Mutating a nanobody against a GntR family regulator

The target is a GntR family transcriptional regulator from Eubacteriales, or possibly one domain of it: MFSIDVSGREPIYIQIEKSIIKFINLGIYEENSPLPSVRSLAMELGINPNTVSKAYRDLEQQGVIYTIAGKGVFVNKTELESVHEKIASQIKAVVSDAKMAGMNKNDVVDIVNGVWRKSDD

The starting binder is a nanobody (VHH): QVQLQESGGGSVQAGGSLTLSCAASGYTGSIVIMGWFRQAPGKENEGVAAIGVRRGGATYADSVKGRFTISRDNAKDTVYLRMNSLKPEDTAIYYCASATVTPPTTRMYDYWGQGTQVTVSS

The two are predicted to dock like this:
């Protein structure tokens, strides 16, 4: 499920953003579903509310979530294929770089298999 | 209020299969996610699987991925956990839970069933 690594190298607000995007991409966080309030999420994670607020502002600026004044924060409508196409382009670019650097196809495929097997989703 | 009722627990030999059911009743219109959790003796509560109630997107713990399948009946309000290739490590009390917000953590699931025992013997 959702977890934060306070000892990790990534800023906590980035970890929050990535986790929300991940679950939206998996289809478990569905469009128009309410997210927890900034205060509730910060209390649950044991972190500063400003950290959650920063993550929510970034996600809203990206169009991933939206706010209705007086009602809360919600998952925005995202066309799943559009998100998949964007991610596919990024994968293609990284794989092209790996190929140019002399990695063989099997090395790249082994990495892919490892990620898929070990992902907590 | 929402009430959740688990069923389908029991004893099975390692390698066997079980299917758990969770029927939701009461004021269910606000539910956005349903999930299965388990607590083995001496262990903390662990998320097993979760499903979005409209489109059925699912996520799984690594320890059960490829063996367990969460699904929802199109008639609504019932969620299933099909458990294949069961191991003794899967022995636990299994709880159904539901959430009215997109829950990042176990505590943000609002309603819980009473639990059903699954025992997998060697």
């Amino acid at each position: 499920m959702f977890s934060i690594d306070v000892s990790g190298r990534e800023p906590i607000y980035i970890q929050i953003e990535k986790s929300i995007i991940k679950f939206i991409n998996l289809g478990i966080y569905e469009e128009n579903s309410p997210l927890p309030s900034v205060r509730s999420l910060a209390m649950e994670l044991g972190i500063n509310p400003n950290t959650v607020s920063k993550a929510y502002r970034d996600l809203e600026q990206q169009g991933v979530i939206y706010t209705i004044a007086g009602k809360g924060v919600f998952v925005n409508k995202t066309e799943l294929e559009s998100v998949h196409e964007k991610i596919a382009s990024q994968i293609k670019a990284v794989v092209s770089d790996a190929k140019m650097a002399g990695m063989n196809k099997n090395d790249v495929v082994d990495i892919v298999n490892g990620v898929w097997r070990k992902s907590d989703d | 209020q929402v009430q959740l009722q688990e069923s389908g627990g029991g004893s099975v030999q390692a390698g066997g299969s079980l299917t758990l059911s969770c029927a939701a009743s009461g004021y269910t219109g606000s539910i956005v996610i349903m999930g299965w959790f388990r607590q083995a003796p001496g262990k903390e509560n662990e998320g097993v699987a979760a499903i979005g109630v409209r489109r059925g997107g699912a996520t799984y713990a690594d320890s059960v991925k490829g063996r367990f399948t969460i699904s929802r009946d199109n008639a609504k309000d019932t969620v299933y956990l099909r458990m294949n290739s069961l191991k003794p490590e899967d022995t636990a009390i299994y709880y159904c839970a539901s959430a009215t917000v997109t829950p990042p953590t176990t505590r943000m699931y609002d309603y819980w069933g009473q639990g059903t025992q699954v025992t997998v013997s060697s």

Residues are numbered sequentially along each chain, without an antibody numbering scheme. The site takes in the target's N-terminus, a loop running from G27 to P36, and neighbouring helices. At the start, the binder's CDR1 and CDR2 lie mostly against target I28, Y29, E30 and S33, while CDR3 extends across F2, P34, P36, L41 and E44. All structures and outcomes here are computed predictions, plausible but never checked by measurement. Each trial mutates the running best, initially the starting binder, and is compared with it.

Trial 1. I33V, A58T and T102N together give a predicted gain. In CDR3, N102 keeps the threonine's hydrogen bonds to the backbone of target P34 and adds one to target S33, a good use for an amide that can both donate and accept. In CDR1, the shorter V33 still rests on target I28 but no longer reaches Y29. In CDR2, T58 brushes target I28 as well as L26. Binder R54 also gains a hydrogen bond to the backbone of target E31. No single mutation can take the credit, and all three enter the running best.

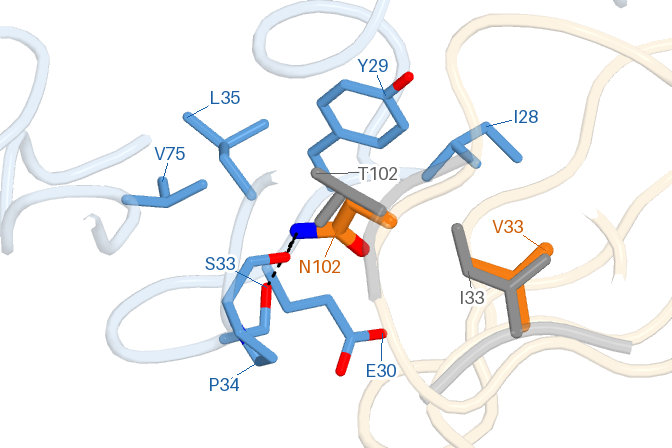
Binder T102N and I33V near target I28, Y29, S33 and P34, with old side chains gray, new ones orange and target residues blue. Only one of the repeated predictions is pictured each time, with dashes for its possible hydrogen bonds; a bond that most other predictions lack is treated as absent in the text.

Trial 2. T106R, in CDR3, is predicted to bind far worse. T106 makes a backbone hydrogen bond to target S3, whereas the arginine finds no lasting contact. Binder P103 loses its hydrogen bond to target Y29 too, and new contacts from binder V53 and P104 do not compensate. The long, charged side chain may unsettle the loop beside the target's N-terminus. T106 stays.

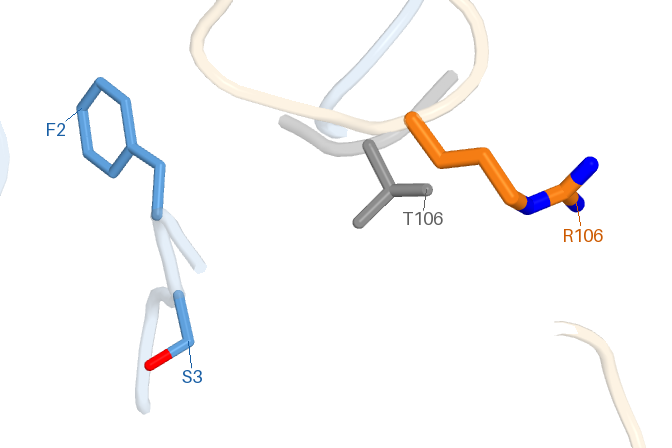
Binder T106R beside target F2 and S3.

Trial 3. With T58I, predicted affinity is lower. Threonine and isoleucine both only graze target L26 and I28, so the extra hydrophobic bulk buys no packing. The contacts do not explain the loss, and the running best keeps T58.

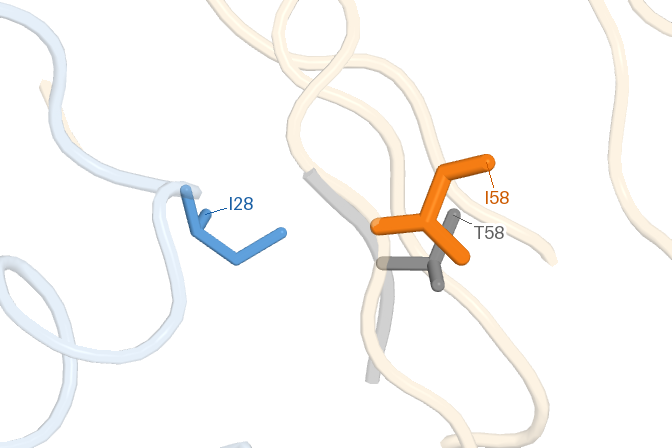
Binder T58I near target I28.

Trial 4. R54Y, in CDR2, brings a large predicted loss. R54 forms a salt bridge and a backbone hydrogen bond with target E30, plus a hydrogen bond to the backbone of E31. Tyrosine merely lies against E30. Binder R55 shifts from target E30 toward I24 and G27, and binder N102 loses its bond to target S33. A neutral ring apparently cannot sustain the polar network around this glutamate, so R54 is retained.

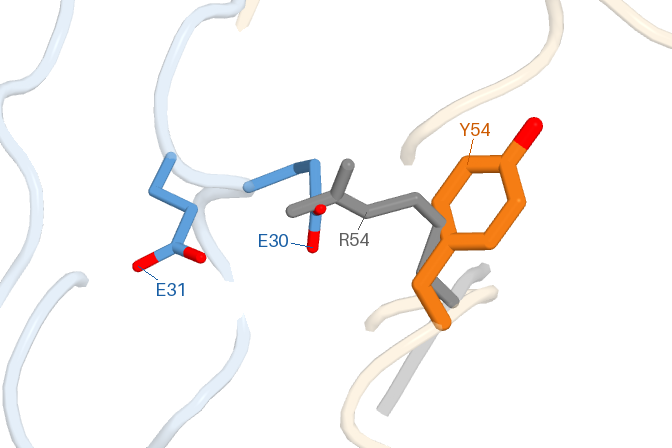
Binder R54Y with target E30 and E31.

Trial 5. V32L, in CDR1, comes out behind in the prediction. Valine touches target S33, and leucine extends to P34 as well. Despite this and a few gains elsewhere, binder R54 loses its backbone hydrogen bond to target E30 and its bond to E31. The larger side chain may nudge CDR2 out of place, trading hydrogen bonds for modest packing. V32 remains.

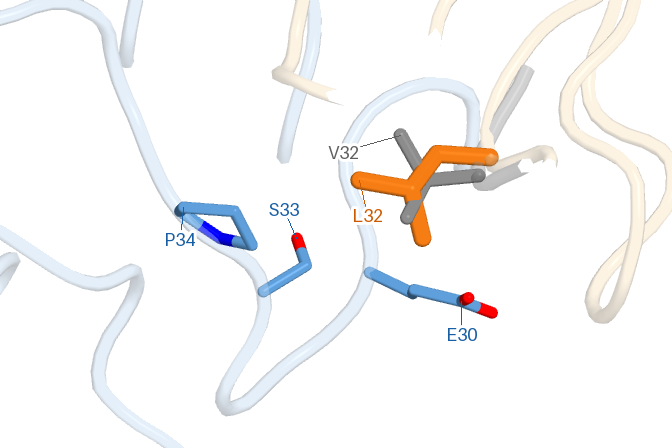
Binder V32L beside target E30, S33 and P34.

Trial 6. P103N, in CDR3, is predicted to be severely damaging. P103 hydrogen-bonds through its backbone to target Y29, but the mutant cannot be placed reliably on the target, so there are no new contacts to compare. Proline restricts the backbone and may hold this loop in a shape that fits. It is kept.

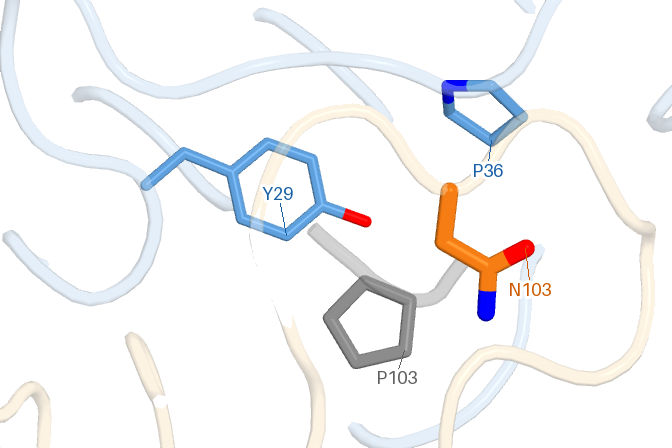
Binder P103N, laid onto the earlier design's pose, near target Y29 and P36.

Trial 7. For Y109F, in CDR3, predicted affinity is much higher. The tyrosine has no persistent contact with the target, while phenylalanine packs against target F2. Binder P103 also settles against F2, and binder P104 and T106 form hydrogen bonds with the backbone of target S3 and F2, respectively. Removing the hydroxyl probably lets the ring join a hydrophobic cluster without burying a polar group. This design becomes the running best.

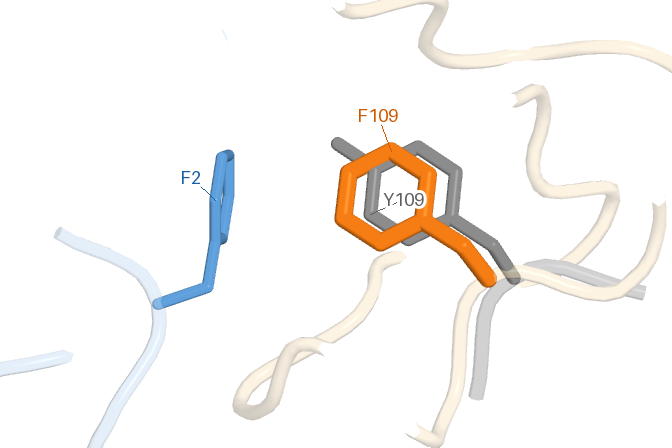
Binder Y109F next to target F2.

Trial 8. N102D falls far behind in the prediction. N102 hydrogen-bonds to target S33 and the backbone of P34 while lying against Y29; with aspartate, no trustworthy arrangement of the complex emerges. The two residues have nearly the same shape, but aspartate is charged and its side chain cannot donate a hydrogen bond, which likely makes it a poor neighbour for a backbone carbonyl. N102 stays.

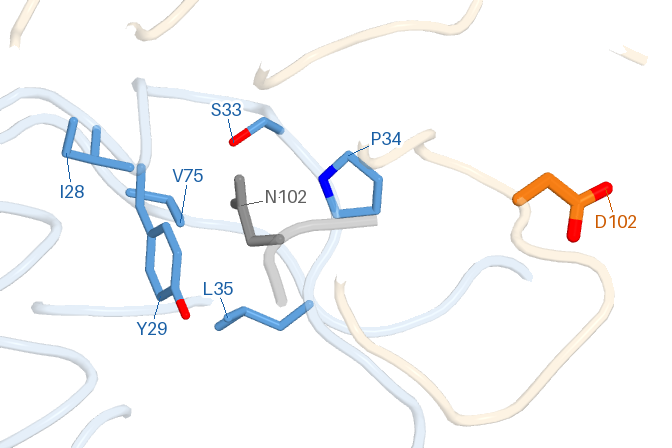
Binder N102D, laid onto the earlier design's pose, among target Y29, S33, P34 and L35.

Trial 9. T59G, in CDR2, leaves predicted affinity about the same. Threonine packs against target M1 and I28, whereas glycine only skims these and L26. Binder A50 picks up contact with target I28, and binder P104 loses its backbone bond to target S3. The threonine side chain seems to contribute little that cannot be replaced. With no gain, the running best is unchanged.

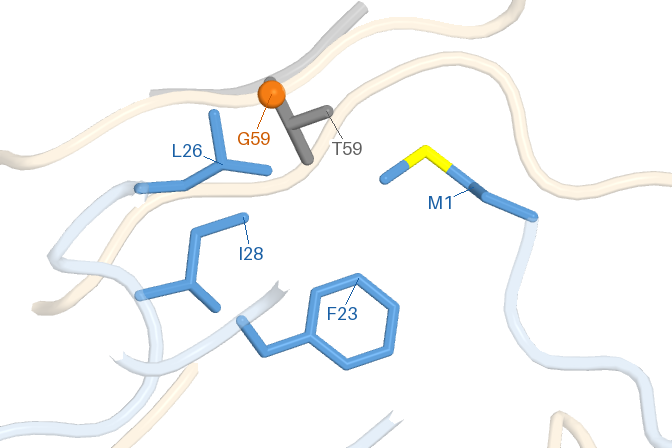
Binder T59G near target M1, L26 and I28.

Trial 10. P104L, in CDR3, is predicted to bind better. Leucine preserves the proline's backbone hydrogen bond with target S3 and its packing on P36 and L41, then reaches farther to the helical residues I16 and I20. Filling this hydrophobic pocket appears to outweigh the contacts lost by binder V32, F37 and P103. L104 is carried into the running best.

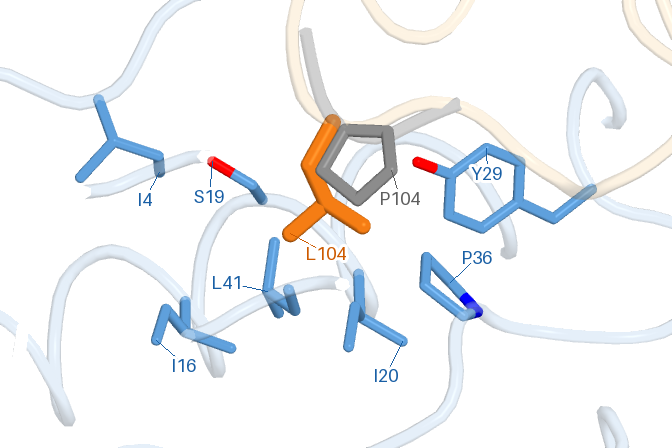
Binder P104L among target I16, I20, P36 and L41.

Trial 11. G57K, in CDR2, is predicted to be tolerated, with no real change. Glycine sits loosely by target L26, G27 and I28. Lysine packs against G27 but finds no partner for its charge. Binder F37 regains contact with target F2 and binder R107 bonds to the backbone of target E44, without net benefit. G57 is retained.

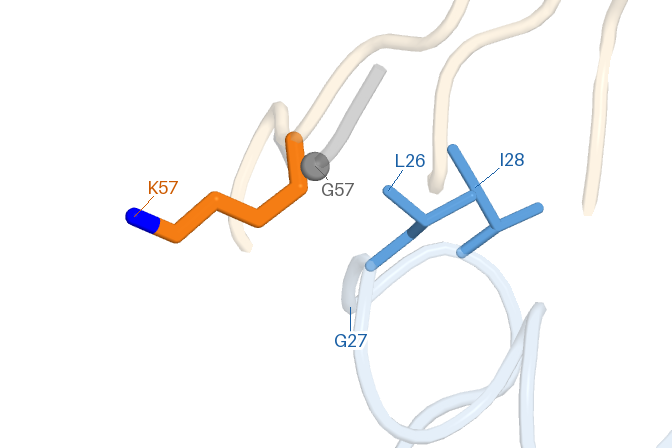
Binder G57K beside target L26, G27 and I28.

Trial 12. G52M, T59F and M108N together are predicted to bind much worse. In CDR2, M52 presses on target I28 where glycine made only faint contact, and F59 touches target M1 and I28 as threonine did. In CDR3, N108 exchanges methionine's packing on target P36, L41 and E44 for a hydrogen bond to E44. Binder V33 loses target I28, while binder R54 and T105 lose hydrogen bonds to target E30 and E44, respectively. Crowding at 52 and lost packing at 108 are both plausible causes, but this trial cannot separate them. None of the mutations is kept.

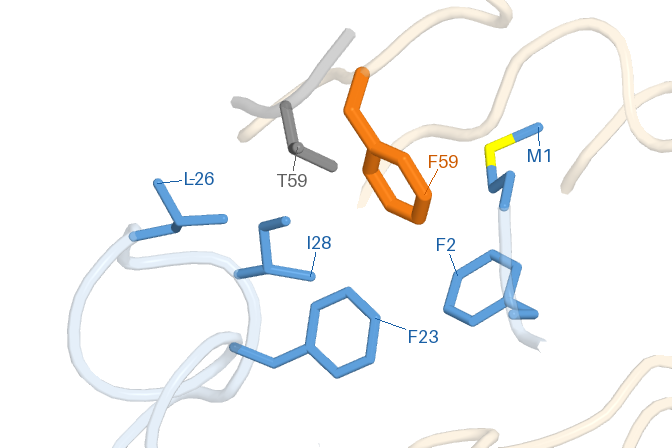
Binder T59F near target M1, F23 and I28.

Trial 13. The reversion V33I comes out level in the prediction. Isoleucine keeps valine's contact with target I28 and reaches Y29 again. Either branched side chain evidently fits, which hints that the first trial's predicted gain owed more to its other mutations, although the binder has changed since then. The running best keeps V33.

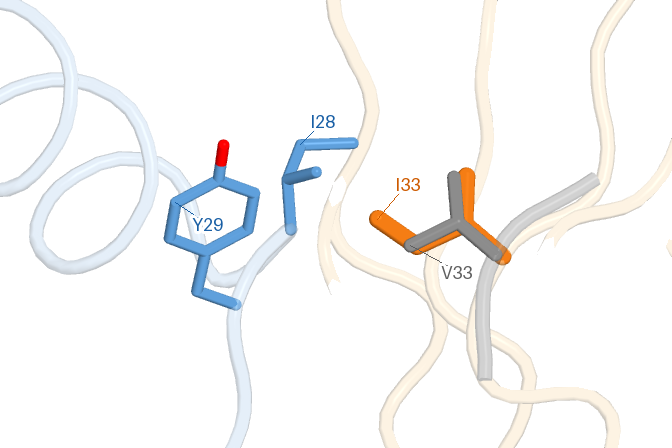
Binder V33I against target I28 and Y29.

Trial 14. G52T gives a predicted loss. Glycine lies lightly against target G27, I28 and E30; threonine packs on I28 and E30 and hydrogen-bonds to E30. Its neighbours pay for these contacts: binder V33 leaves target I28, and binder R54 loses its packing and backbone hydrogen bond with target E30. The same V33 contact and R54 bond vanished in the design carrying M52, suggesting that a side chain here props the surfaces apart. G52 remains.

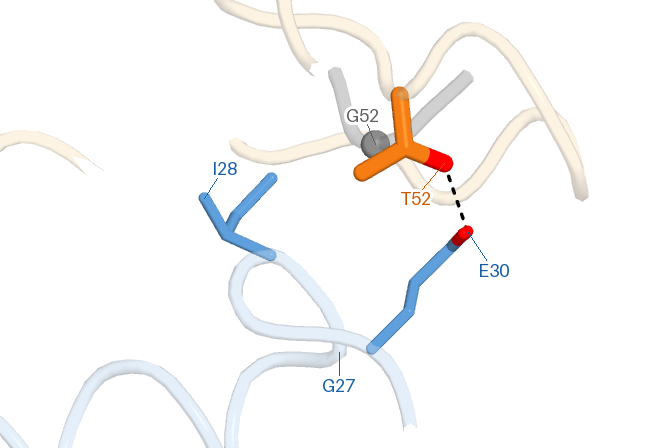
Binder G52T with target G27, I28 and E30.

Trial 15. With G57H, P103Y and T105H, predicted affinity is far lower. Beforehand, G57 skirts target L26 to I28, P103 contacts target F2 and Y29, and T105 hydrogen-bonds to target E44. The mutant has no dependable placement on the target, so the cause is uncertain. Losing the proline is a reasonable suspect given P103N, but either histidine could contribute. All three mutations are discarded.

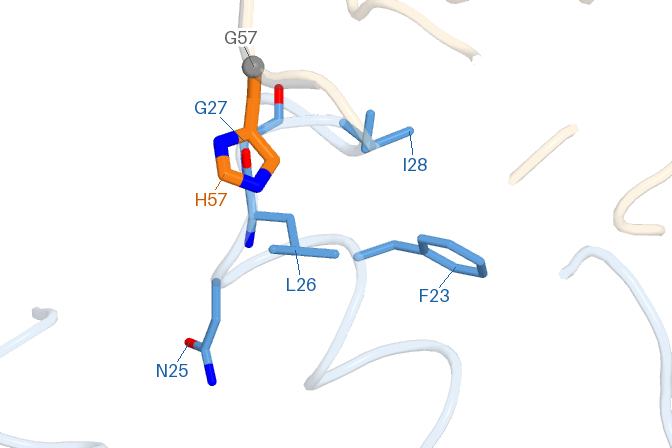
Binder G57H, laid onto the earlier design's pose, near target L26, G27 and I28.

Trial 16. T106L makes essentially no difference to predicted affinity. Both residues form the same backbone-to-backbone hydrogen bond with target F2, an interaction that needs no particular side chain. The earlier result with arginine may therefore reflect its charge or length more than the loss of threonine, though it was tried in a different background. T106 stays.

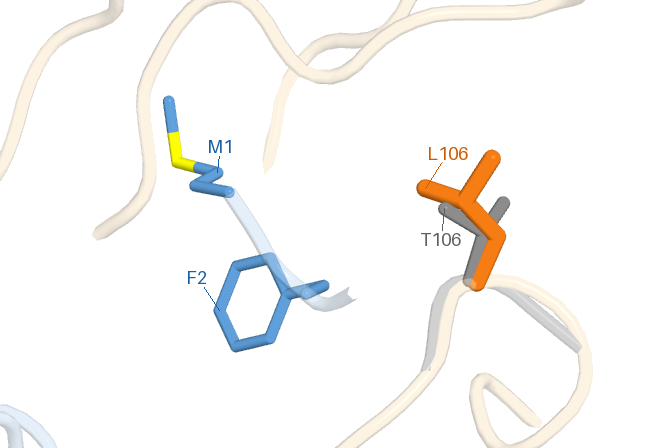
Binder T106L beside target M1 and F2.

Trial 17. T59E, T106I and R107N together yield neither a predicted gain nor a loss. E59 keeps contact with target M1, swaps I28 for L26 and forms a salt bridge with target K22. I106 preserves the backbone bond with target F2. N107 lies against target E44, as arginine did, and adds a hydrogen bond to it. The new polar contacts may only repay the cost of shedding water, or the mutations may offset one another. The running best stands.

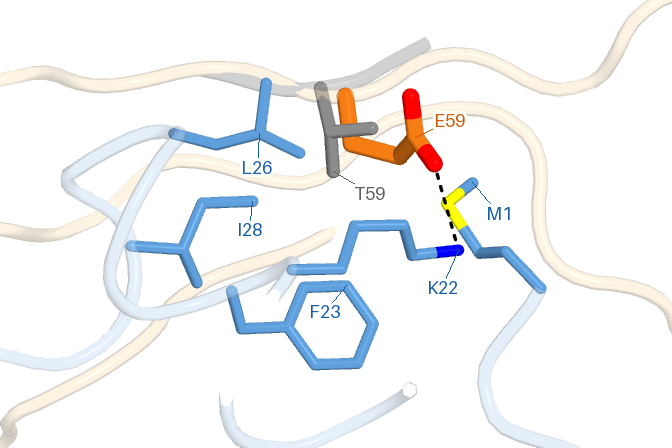
Binder T59E near target M1, K22, L26 and I28.

Trial 18. G52L is predicted to be strongly damaging. Leucine packs against target I28 and E30, which glycine only brushes. Once again binder V33 loses target I28, and now both binder R54 and R55 lose their backbone hydrogen bonds to target E30. Polar and nonpolar replacements disrupt the same neighbours, so lack of room is the likeliest explanation. G52 is kept.

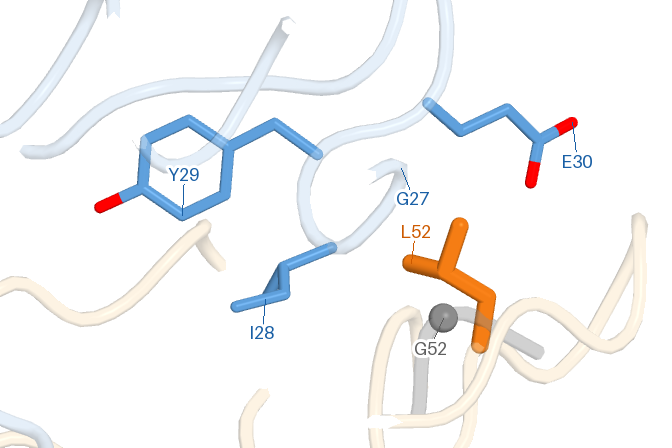
Binder G52L beside target G27, I28, Y29 and E30.

The best design overall comes from trial 10 and carries I33V, A58T, T102N, P104L and Y109F. It is predicted to bind far better than the starting nanobody, with a confidently modelled interface.

Its sequence is: QVQLQESGGGSVQAGGSLTLSCAASGYTGSIVVMGWFRQAPGKENEGVAAIGVRRGGTTYADSVKGRFTISRDNAKDTVYLRMNSLKPEDTAIYYCASATVNPLTTRMFDYWGQGTQVTVSS

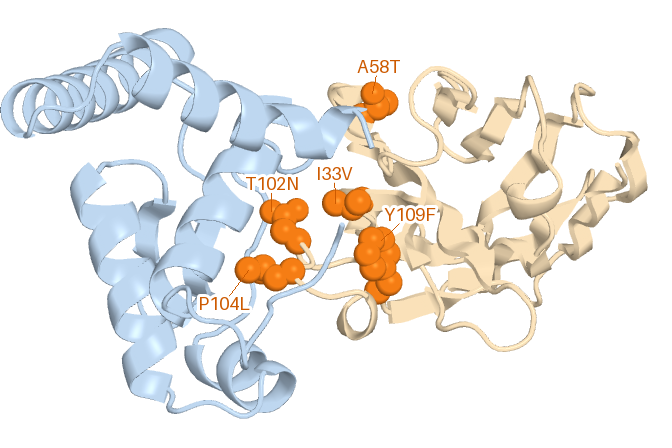
The final complex, with the target pale blue, the binder pale orange and side chains that differ from the start shown as orange spheres.

For this target, the predictions favor a CDR3 that combines hydrophobic packing with backbone hydrogen bonds. Binder position 109 does best with a nonpolar ring against target F2, and 104 with a leucine reaching the pocket of target I16, I20, P36 and L41. Position 102 suits a neutral amide that bonds to target S33 and P34, next to a proline at 103. Binder M108 covers target P36 and L41 and binder T105 bonds to target E44, though neither was mutated alone.

In CDR2, the predictions favor arginine at 54 and glycine at 52, which appears to let the backbone of binder residues 53 to 55 approach target E30. Binder positions 33, 57, 59 and 106 accept some variety without predicted gain. The changes to avoid are a side chain at 52, tyrosine at 54, leucine at 32, isoleucine at 58, a negative charge at 102, replacement of the proline at 103 and arginine at 106. Added bulk is favored where it fills a hydrophobic pocket and leaves the hydrogen bonds to the target's loops intact.